# Substitutions in an antibody against a YcgL domain protein

The target, YcgL domain-containing protein Metal_3596 from Methylomicrobium: MHCFIYKSLQKQDLYLFLRNQDDFSCLPEALKASLGRMEFVFSLEVTPERKLASADPVSVINNLNERGYFLQLPPVLTKPATLQ

The starting antibody Fv: VH: EVQLQQSGPELVQPGASVKISCKTSGYTITDLVIHWVKQSHGKSLEWIGGILIRLGIISYKQSFKDKATLTVDKSSSTAYMELNSLTSEDSAVYYCATMNLKYWGQGTLVTVSA VL: DILLTQSPAILSVSPGERVSFSCRASQSIGNSLHWFQQRINGSPRLLIEYASTLQSGIPSRFSGSGSGTDFTLTINSVESEDIADYYCQQTFGPPLTFGSGTKLEIK

Co-folded model of the target and the binder:
């Protein structure tokens, strides 16, 4: 699965994966407002076997398919299973 | 303010490998995305790839997938790019850059000669 | 890949003149177009982010405009320190790409 990674300019260590390039319309309005400006980082092919340092690739794929996005929270704020 | 200090010039033989360092300061390296850019003599800037350090994600331009290897040593706040199987086509200045290409290293000249 | 075509390859102007640099994208990229200056023996320097946002520390004589496929960098009164190569770069889609550059010469 191909996705597009964006970084928050306001919130340190906050990353957003989008299913569709530049499509922020899939985000809840409150989340979109709290993220502020997002800058494109690069794109990534995610498979169930792909190693991600702080996220389960199957969970990322499921969120991208289900909601169109996956939000990676900063490690200090993150507890297990952040995208349920 | 982030600063990027690259390793010095390299003169190497064809077929060899070179590893360029990019030491970061003024910012926690895990908060950075480090990009690498090639500039050949005669001018084009070409994106090689990048590393999103917090997440351990590396992305390469397809043409560099088998040429370049990006790594990071978090304990020394240093990113690296290794170029393998060097040819004259690899002779260029190589830059590291971060914060959406706002901050750049000084560049590392790699010269491949027979 | 998204191609960025810069024209002309060389601009030669007198001090104090207004100069414009053109960058055309091979597809619509919204405003995800950025401009860089590179002086001889220097690293690229970000001038304009997102088509028109002037970066801190960049002289106000620089400005950017455009959206979609056609973008312009303008220097409203060229100074001798502006002798450099100028590149556009896009962040709309992978891979990140640069234009071929325009060289500014001062007569």
């Amino acid at each position: 699965m191909h996705c597009f990674i964006y970084k928050s300019l306001q919130k340190q260590d906050l990353y957003l994966f989008l299913r569709n390039q530049d499509d922020f319309s899939c985000l809840p309005e409150a989340l979109k407002a709290s993220l502020g400006r997002m800058e494109f980082v690069f794109s990534l092919e995610v498979t169930p076997e792909r190693k991600l340092a702080s996220a389960d690739p199957v969970s990322v794929i499921n969120n991208l398919n289900e909601r169109g996005y996956f939000l990676q929270l900063p490690p200090v704020l993150t507890k297990p299973a952040t995208l349920q | 303010e982030v600063q990027l200090q690259q390793s010095g010039p390299e003169l190497v033989q064809p077929g060899a490998s070179v590893k360029i360092s990019c030491k970061t300061s003024g910012y926690t390296i895990t908060d950075l995305v480090i990009h690498w850019v090639k500039q050949s003599h005669g001018k084009s800037l070409e994106w090689i790839g990048g590393i999103l350090i917090r997440l351990g994600i590396i992305s390469y331009k397809q043409s560099f997938k088998d040429k370049a290897t990006l790594t990071v040593d978090k304990s020394s706040s240093t990113a690296y790019m290794e170029l393998n199987s060097l040819t004259s086509e690899d002779s260029a200045v190589y830059y590291c850059a971060t914060m959406n290409l706002k901050y750049w290293g000084q560049g590392t000249l790699v010269t491949v000669s027979a | 890949d998204i191609l960025l075509t810069q024209s002309p390859a060389i601009l030669s102007v007198s001090p104090g003149e207004r100069v414009s640099f053109s960058c055309r994208a091979s597809q619509s990229i919204g405003n995800s177009l950025h401009w860089f200056q590179q002086r001889i023996n220097g690293s690229p320097r970000l001038l304009i982010e997102y088509a028109s946002t002037l970066q801190s520390g960049i002289p106000s004589r620089f400005s950017g405009s455009g959206s979609g496929t056609d973008f312009t960098l303008t220097i409203n009164s060229v100074e001798s320190e502006d002798i450099a190569d100028y590149y556009c770069q896009q962040t709309f889609g992978p891979p990140l790409t640069f234009g071929s550059g325009t060289k500014l010469e001062i007569k």

The site centers on target strands carrying Tyr15, Phe17 and Glu39 through Ser43, with Asp13 and Gln21 in nearby loops. Antibody residues are labelled heavy or light and numbered sequentially along each chain; all other residues are the target's. Every structure, gain, loss and tie here is computed rather than measured. Each variant is built on the best design so far, the baseline.

## Heavy R54K and I57S

Heavy Arg54 forms a salt bridge with Asp13, while heavy Ile57 touches Phe17, Phe42 and Leu52. Can lysine and serine stand in?

Prediction: This is a poorer predicted binder, with no reliable pose. Losing hydrophobic bulk may matter, but either substitution could be responsible.

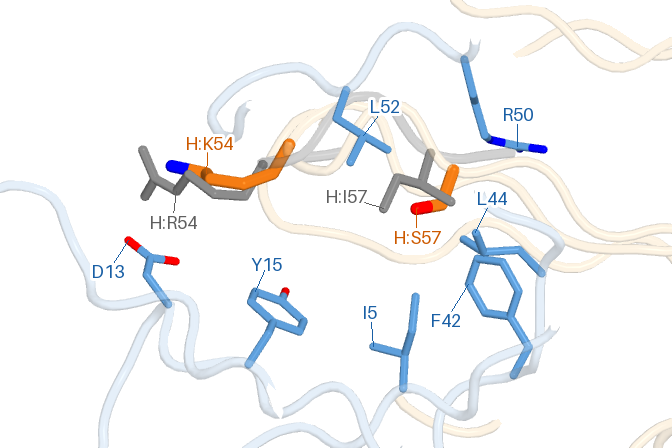
Heavy R54K and I57S near Asp13 and Phe42, with old side chains gray, new ones orange and target residues blue. The close-ups each come from a single predicted structure, whose polar contacts are dashed; the text counts only contacts that most of the models share.

## Heavy S59N and N100L

Heavy Ser59 rests against Phe42, and heavy Asn100 hydrogen-bonds to Glu39. What happens with asparagine and leucine, respectively?

Prediction: The modelled interface deteriorates, and the antibody's placement becomes uncertain. Leucine's side chain cannot hydrogen-bond to Glu39, which may contribute.

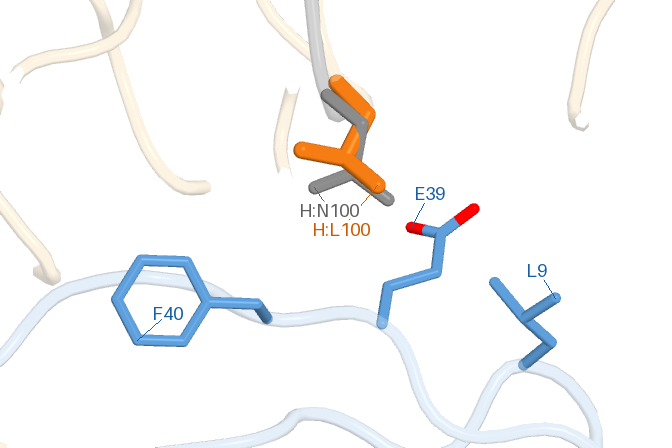
Heavy N100L beside Leu9, Glu39 and Phe40.

## Heavy L55Y and S59D

Heavy Leu55 contacts Tyr15, Phe17 and Gln72, and heavy Ser59 meets Phe42. How do tyrosine and aspartate compare?

Prediction: The pair is predicted to be harmless, but is not kept. Tyrosine hydrogen-bonds to Gln72 and aspartate to the Ser43 backbone, perhaps only repaying the cost of taking polar groups out of water.

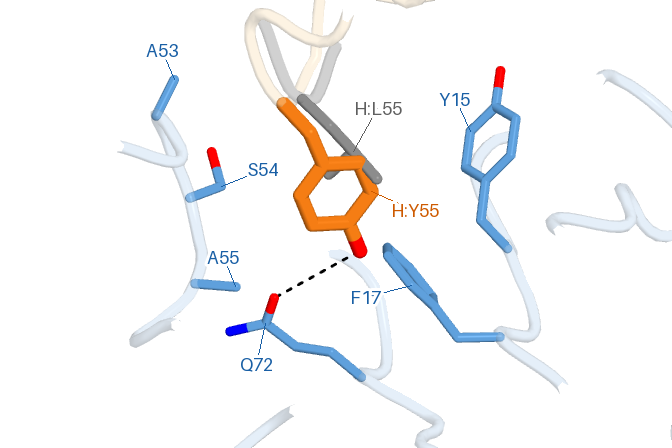
Heavy L55Y among Tyr15, Phe17 and Gln72.

## Light P94S

Light Pro94, in CDR-L3, lies against Ser43. What does serine do here?

Prediction: Predicted affinity rises sharply, making this the baseline. The new serine hydrogen-bonds to both the backbone and side chain of Ser43, and light Tyr50 gains a bond to Glu39. Unlike proline, serine offers a hydroxyl and a backbone NH, which probably suit this strand's polar groups.

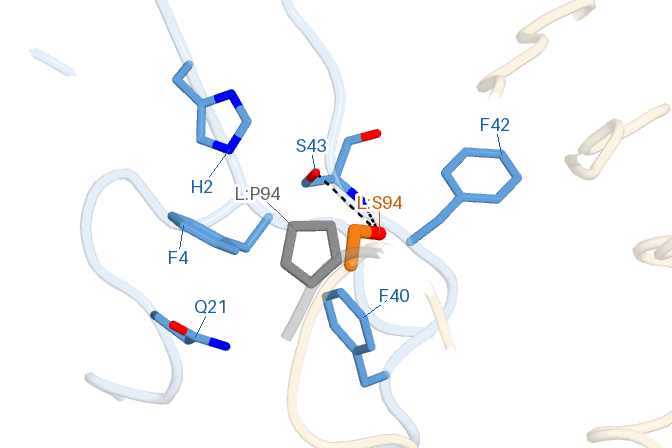
Light P94S next to Phe40, Phe42 and Ser43.

## Heavy L52F and light T91N

Heavy Leu52 leans on Tyr15, while light Thr91 grazes Phe40. How do phenylalanine and asparagine fare?

Prediction: Together they are computed to be strongly unfavorable. Phenylalanine adds Val41 and asparagine settles against Phe40, but the antibody shifts, and heavy Asp31 loses its hydrogen bonds to Lys7 and Gln12. This variant cannot separate the two effects.

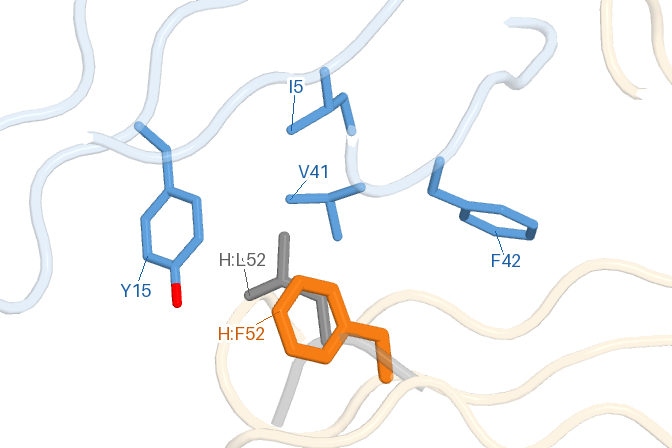
Heavy L52F near Tyr15, Val41 and Phe42.

## Heavy L52D and I58L

Heavy Leu52 touches Tyr15, and heavy Ile58 makes a backbone hydrogen bond to Arg50. What if they become aspartate and leucine?

Prediction: Predicted affinity falls. Aspartate hydrogen-bonds to Tyr15, but the Arg50 bond disappears and heavy Leu55 leaves Phe17 and Gln72. A charge may be costly in these aromatic surroundings.

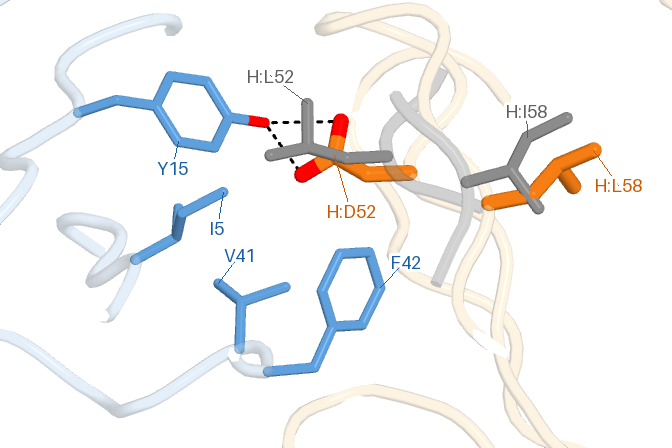
Heavy L52D and I58L with Tyr15 and Phe42.

## Heavy L52F

What does phenylalanine alone do in place of heavy Leu52, against Tyr15?

Prediction: It gives a far poorer predicted binder. The Val41 contact, the shift and the broken heavy Asp31 bonds all recur, so this substitution suffices to produce them. The ring probably needs more room than the original pose allows.

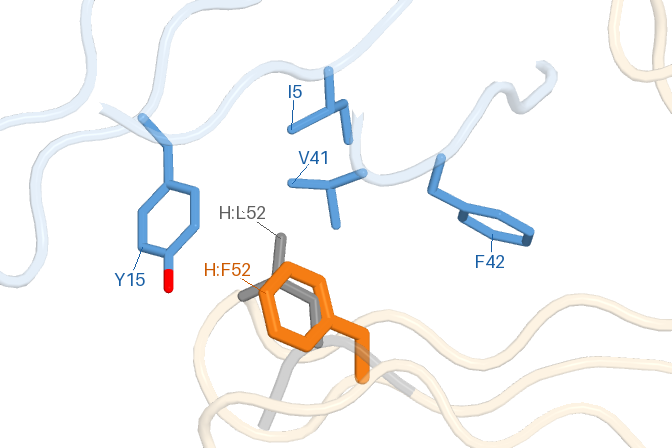
Heavy L52F alongside Ile5, Tyr15 and Val41.

## Light F92I and L96I

Light Phe92 covers Gln21 and Asp22, and light Leu96 meets Phe40. Does isoleucine suit both places?

Prediction: The change is predicted to be harmful. Light Ile92 keeps only a backbone bond to Gln21, light Ile96 merely brushes Val41, and light Ser94 loses its bond to the Ser43 backbone. Shape seems to matter beyond hydrophobicity.

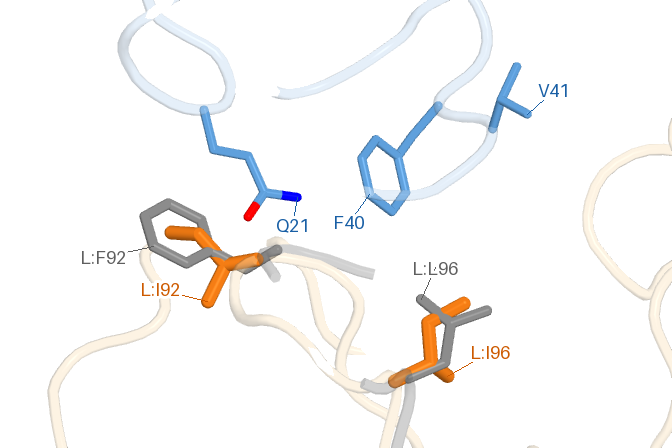
Light F92I and L96I near Gln21, Phe40 and Val41, with the old antibody overlaid on the new pose.

## Heavy S59Y

Heavy Ser59 touches Phe42 and now hydrogen-bonds to the Ser43 backbone. What follows from tyrosine?

Prediction: Predicted affinity falls steeply, and no dependable pose emerges. Since the smaller aspartate is tolerated alongside heavy L55Y, crowding is a plausible cause.

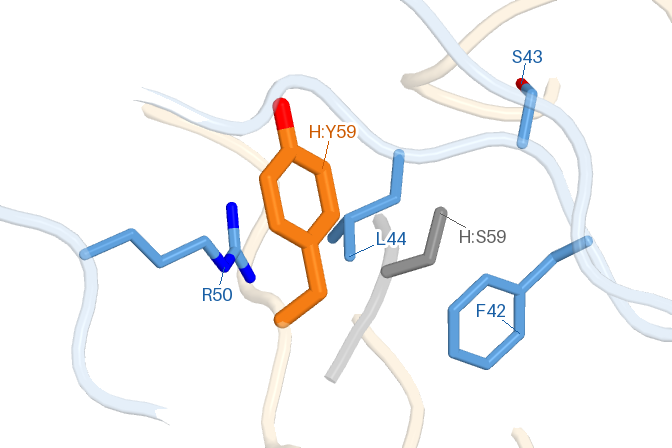
Heavy S59Y beside Phe42, Ser43 and Arg50.

## Light Q55L and T91N

Light Gln55 has no stable target contact, and light Thr91 skims Phe40. Do leucine and asparagine make a difference?

Prediction: The modelled interface improves, and both join the baseline. Leucine makes no lasting contact, and asparagine only grazes Glu39 and Phe40. However, light Ser94 now meets Phe40, and light Glu49 no longer sits near Glu39. Reduced charge repulsion may help, though neither substitution can be credited alone.

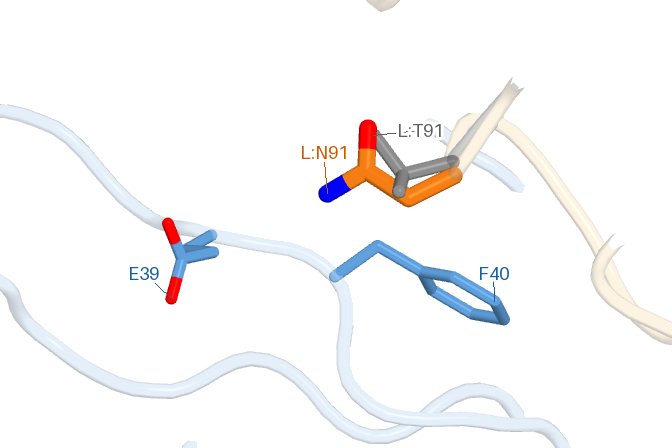
Light T91N by Glu39 and Phe40.

## Light N31R

Light Asn31 makes no persistent contact with the target. Does the longer arginine change things?

Prediction: Predicted affinity stays about level, so the baseline stands. Arginine finds no steady partner either, which probably explains the tie.

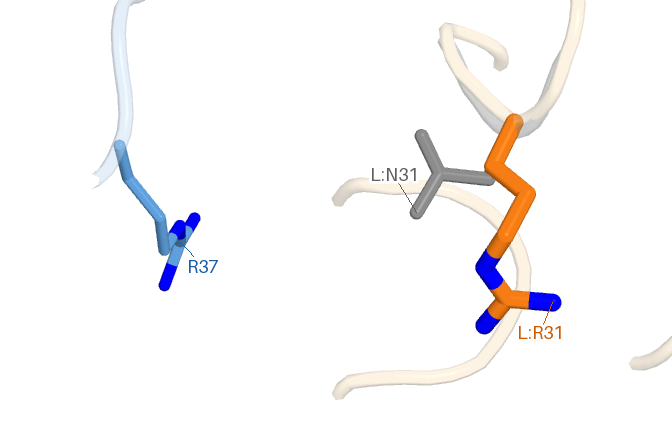
Light N31R with Arg37.

## Heavy V33R and light G93Y

Heavy Val33 rests on Val41, and light Gly93 lightly touches Gln21 and Phe40. What do arginine and tyrosine bring?

Prediction: They are computed to be highly unfavorable, leaving the pose unresolved. Both add considerable bulk, so either might crowd the interface.

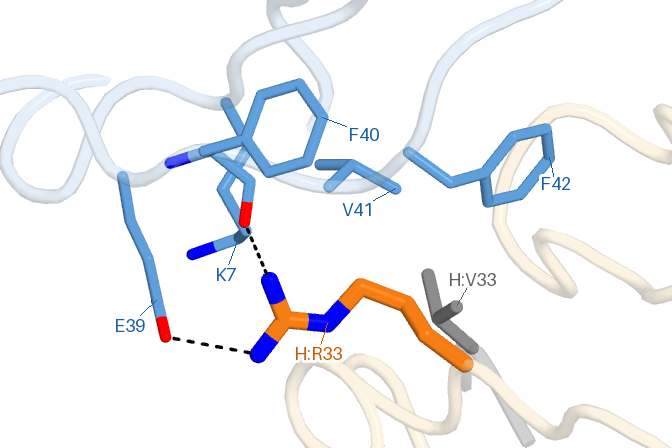
Heavy V33R near Lys7, Glu39 and Val41.

## Heavy I53G and I58Y

Heavy Ile53 lacks a steady target partner, while heavy Ile58 bonds to Arg50 through its backbone. How do glycine and tyrosine perform?

Prediction: This is a better predicted binder and becomes the baseline. Tyrosine keeps the bond and also lies against Arg50, while glycine just brushes Ala53. New hydrogen bonds link heavy Arg54 to Ser54 and light Asn91 to the Phe40 backbone. Aromatic packing on arginine, a more flexible loop, or both could be responsible.

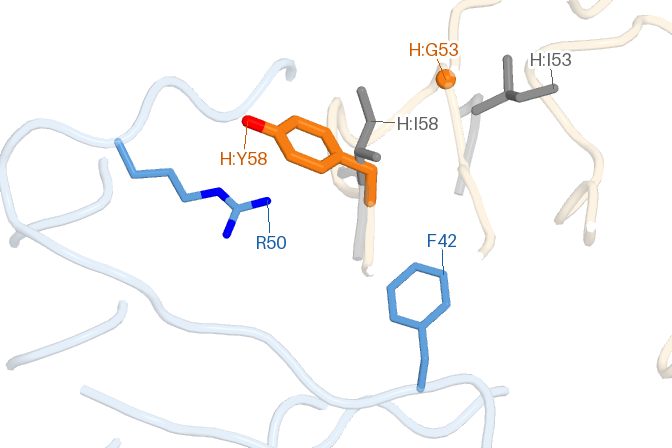
Heavy I53G and I58Y with Phe42 and Arg50.

## Heavy G53E

Heavy Gly53 scarcely reaches Ala53. What happens with glutamate?

Prediction: The substitution is computed to be neutral, and glycine stays. Glutamate makes the same faint contact, suggesting that glycine's flexibility is not essential.

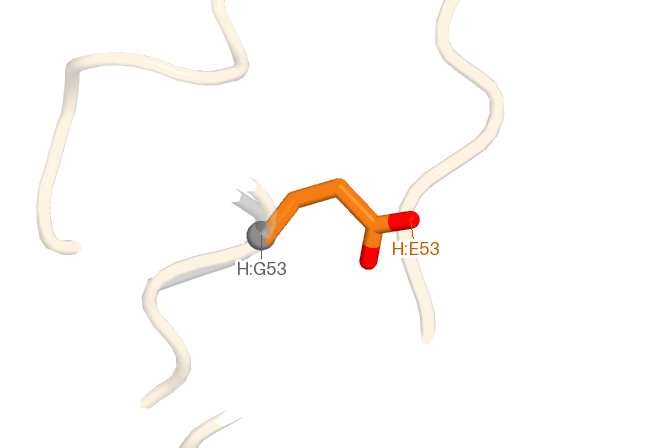
Heavy G53E, with no target residue close enough to draw.

## Heavy R54L and N100Y

Heavy Arg54 pairs with Asp13 and touches Pro75, while heavy Asn100 hydrogen-bonds to Glu39. Can leucine and tyrosine take over?

Prediction: The modelled interface deteriorates badly. Leucine still touches Asp13 and Pro75, and tyrosine reaches Lys7, Leu9 and Glu39, but neither bonds to its acidic neighbor. Packing apparently cannot replace those polar interactions.

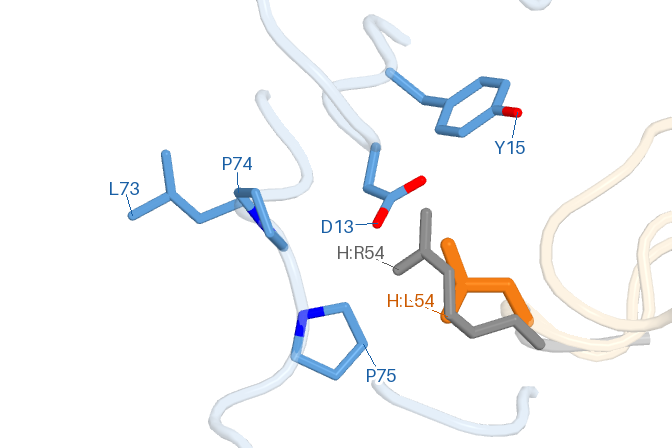
Heavy R54L near Asp13, Tyr15 and Pro75.

## Heavy R54W and G56N

Heavy Arg54 holds the Asp13 salt bridge, and heavy Gly56 skirts Lys51 through Ala53. What about tryptophan and asparagine?

Prediction: The pair is predicted to be harmful. Tryptophan contacts Asp13, Tyr15 and Pro75, and asparagine bonds to the Lys51 backbone. Losing the salt bridge and light Asn91's bond to Phe40 may outweigh this.

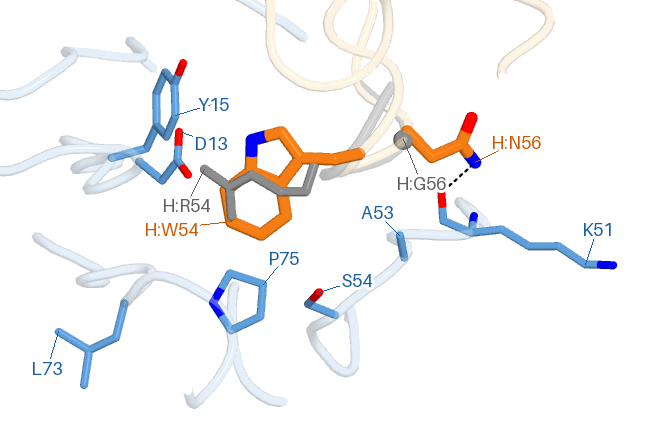
Heavy R54W and G56N among Asp13, Tyr15, Lys51 and Pro75.

## What this target wants

The best design carries heavy I53G and I58Y with light Q55L, T91N and P94S, and is a far better predicted binder than the start.

Its sequence: VH: EVQLQQSGPELVQPGASVKISCKTSGYTITDLVIHWVKQSHGKSLEWIGGILGRLGIYSYKQSFKDKATLTVDKSSSTAYMELNSLTSEDSAVYYCATMNLKYWGQGTLVTVSA VL: DILLTQSPAILSVSPGERVSFSCRASQSIGNSLHWFQQRINGSPRLLIEYASTLLSGIPSRFSGSGSGTDFTLTINSVESEDIADYYCQQNFGSPLTFGSGTKLEIK

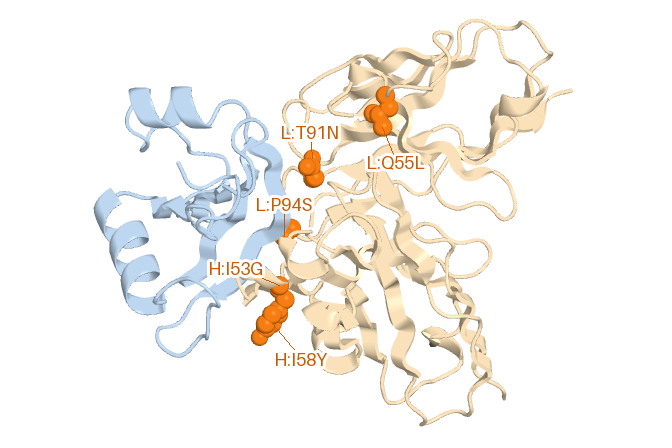
The final complex, with the target pale blue, the antibody pale orange and substituted side chains as orange spheres.

The predictions favor compact polar side chains along the Glu39 to Ser43 strand. Light Ser94, the only gain traced to a single substitution, joins heavy Ser59 in bonding to Ser43. Light Asn91 bonds to the Phe40 backbone, and heavy Asn100 shares Glu39 with light Tyr50.

They also favor moderately sized hydrophobic residues: heavy Leu52 and Leu55 on Tyr15, heavy Val33 on Val41, heavy Ile57 on Phe42 and light Leu96 on Phe40. Aromatic rings fit against target loops, with heavy Tyr58 at Arg50 and light Phe92 at Asp22. Heavy Arg54 appears worth keeping opposite Asp13, although every replacement comes with a second substitution.

The clearest thing to avoid is a bulky ring at heavy position 52 or 59. The predictions also caution against trading away bonds to Asp13 and Glu39 for extra packing.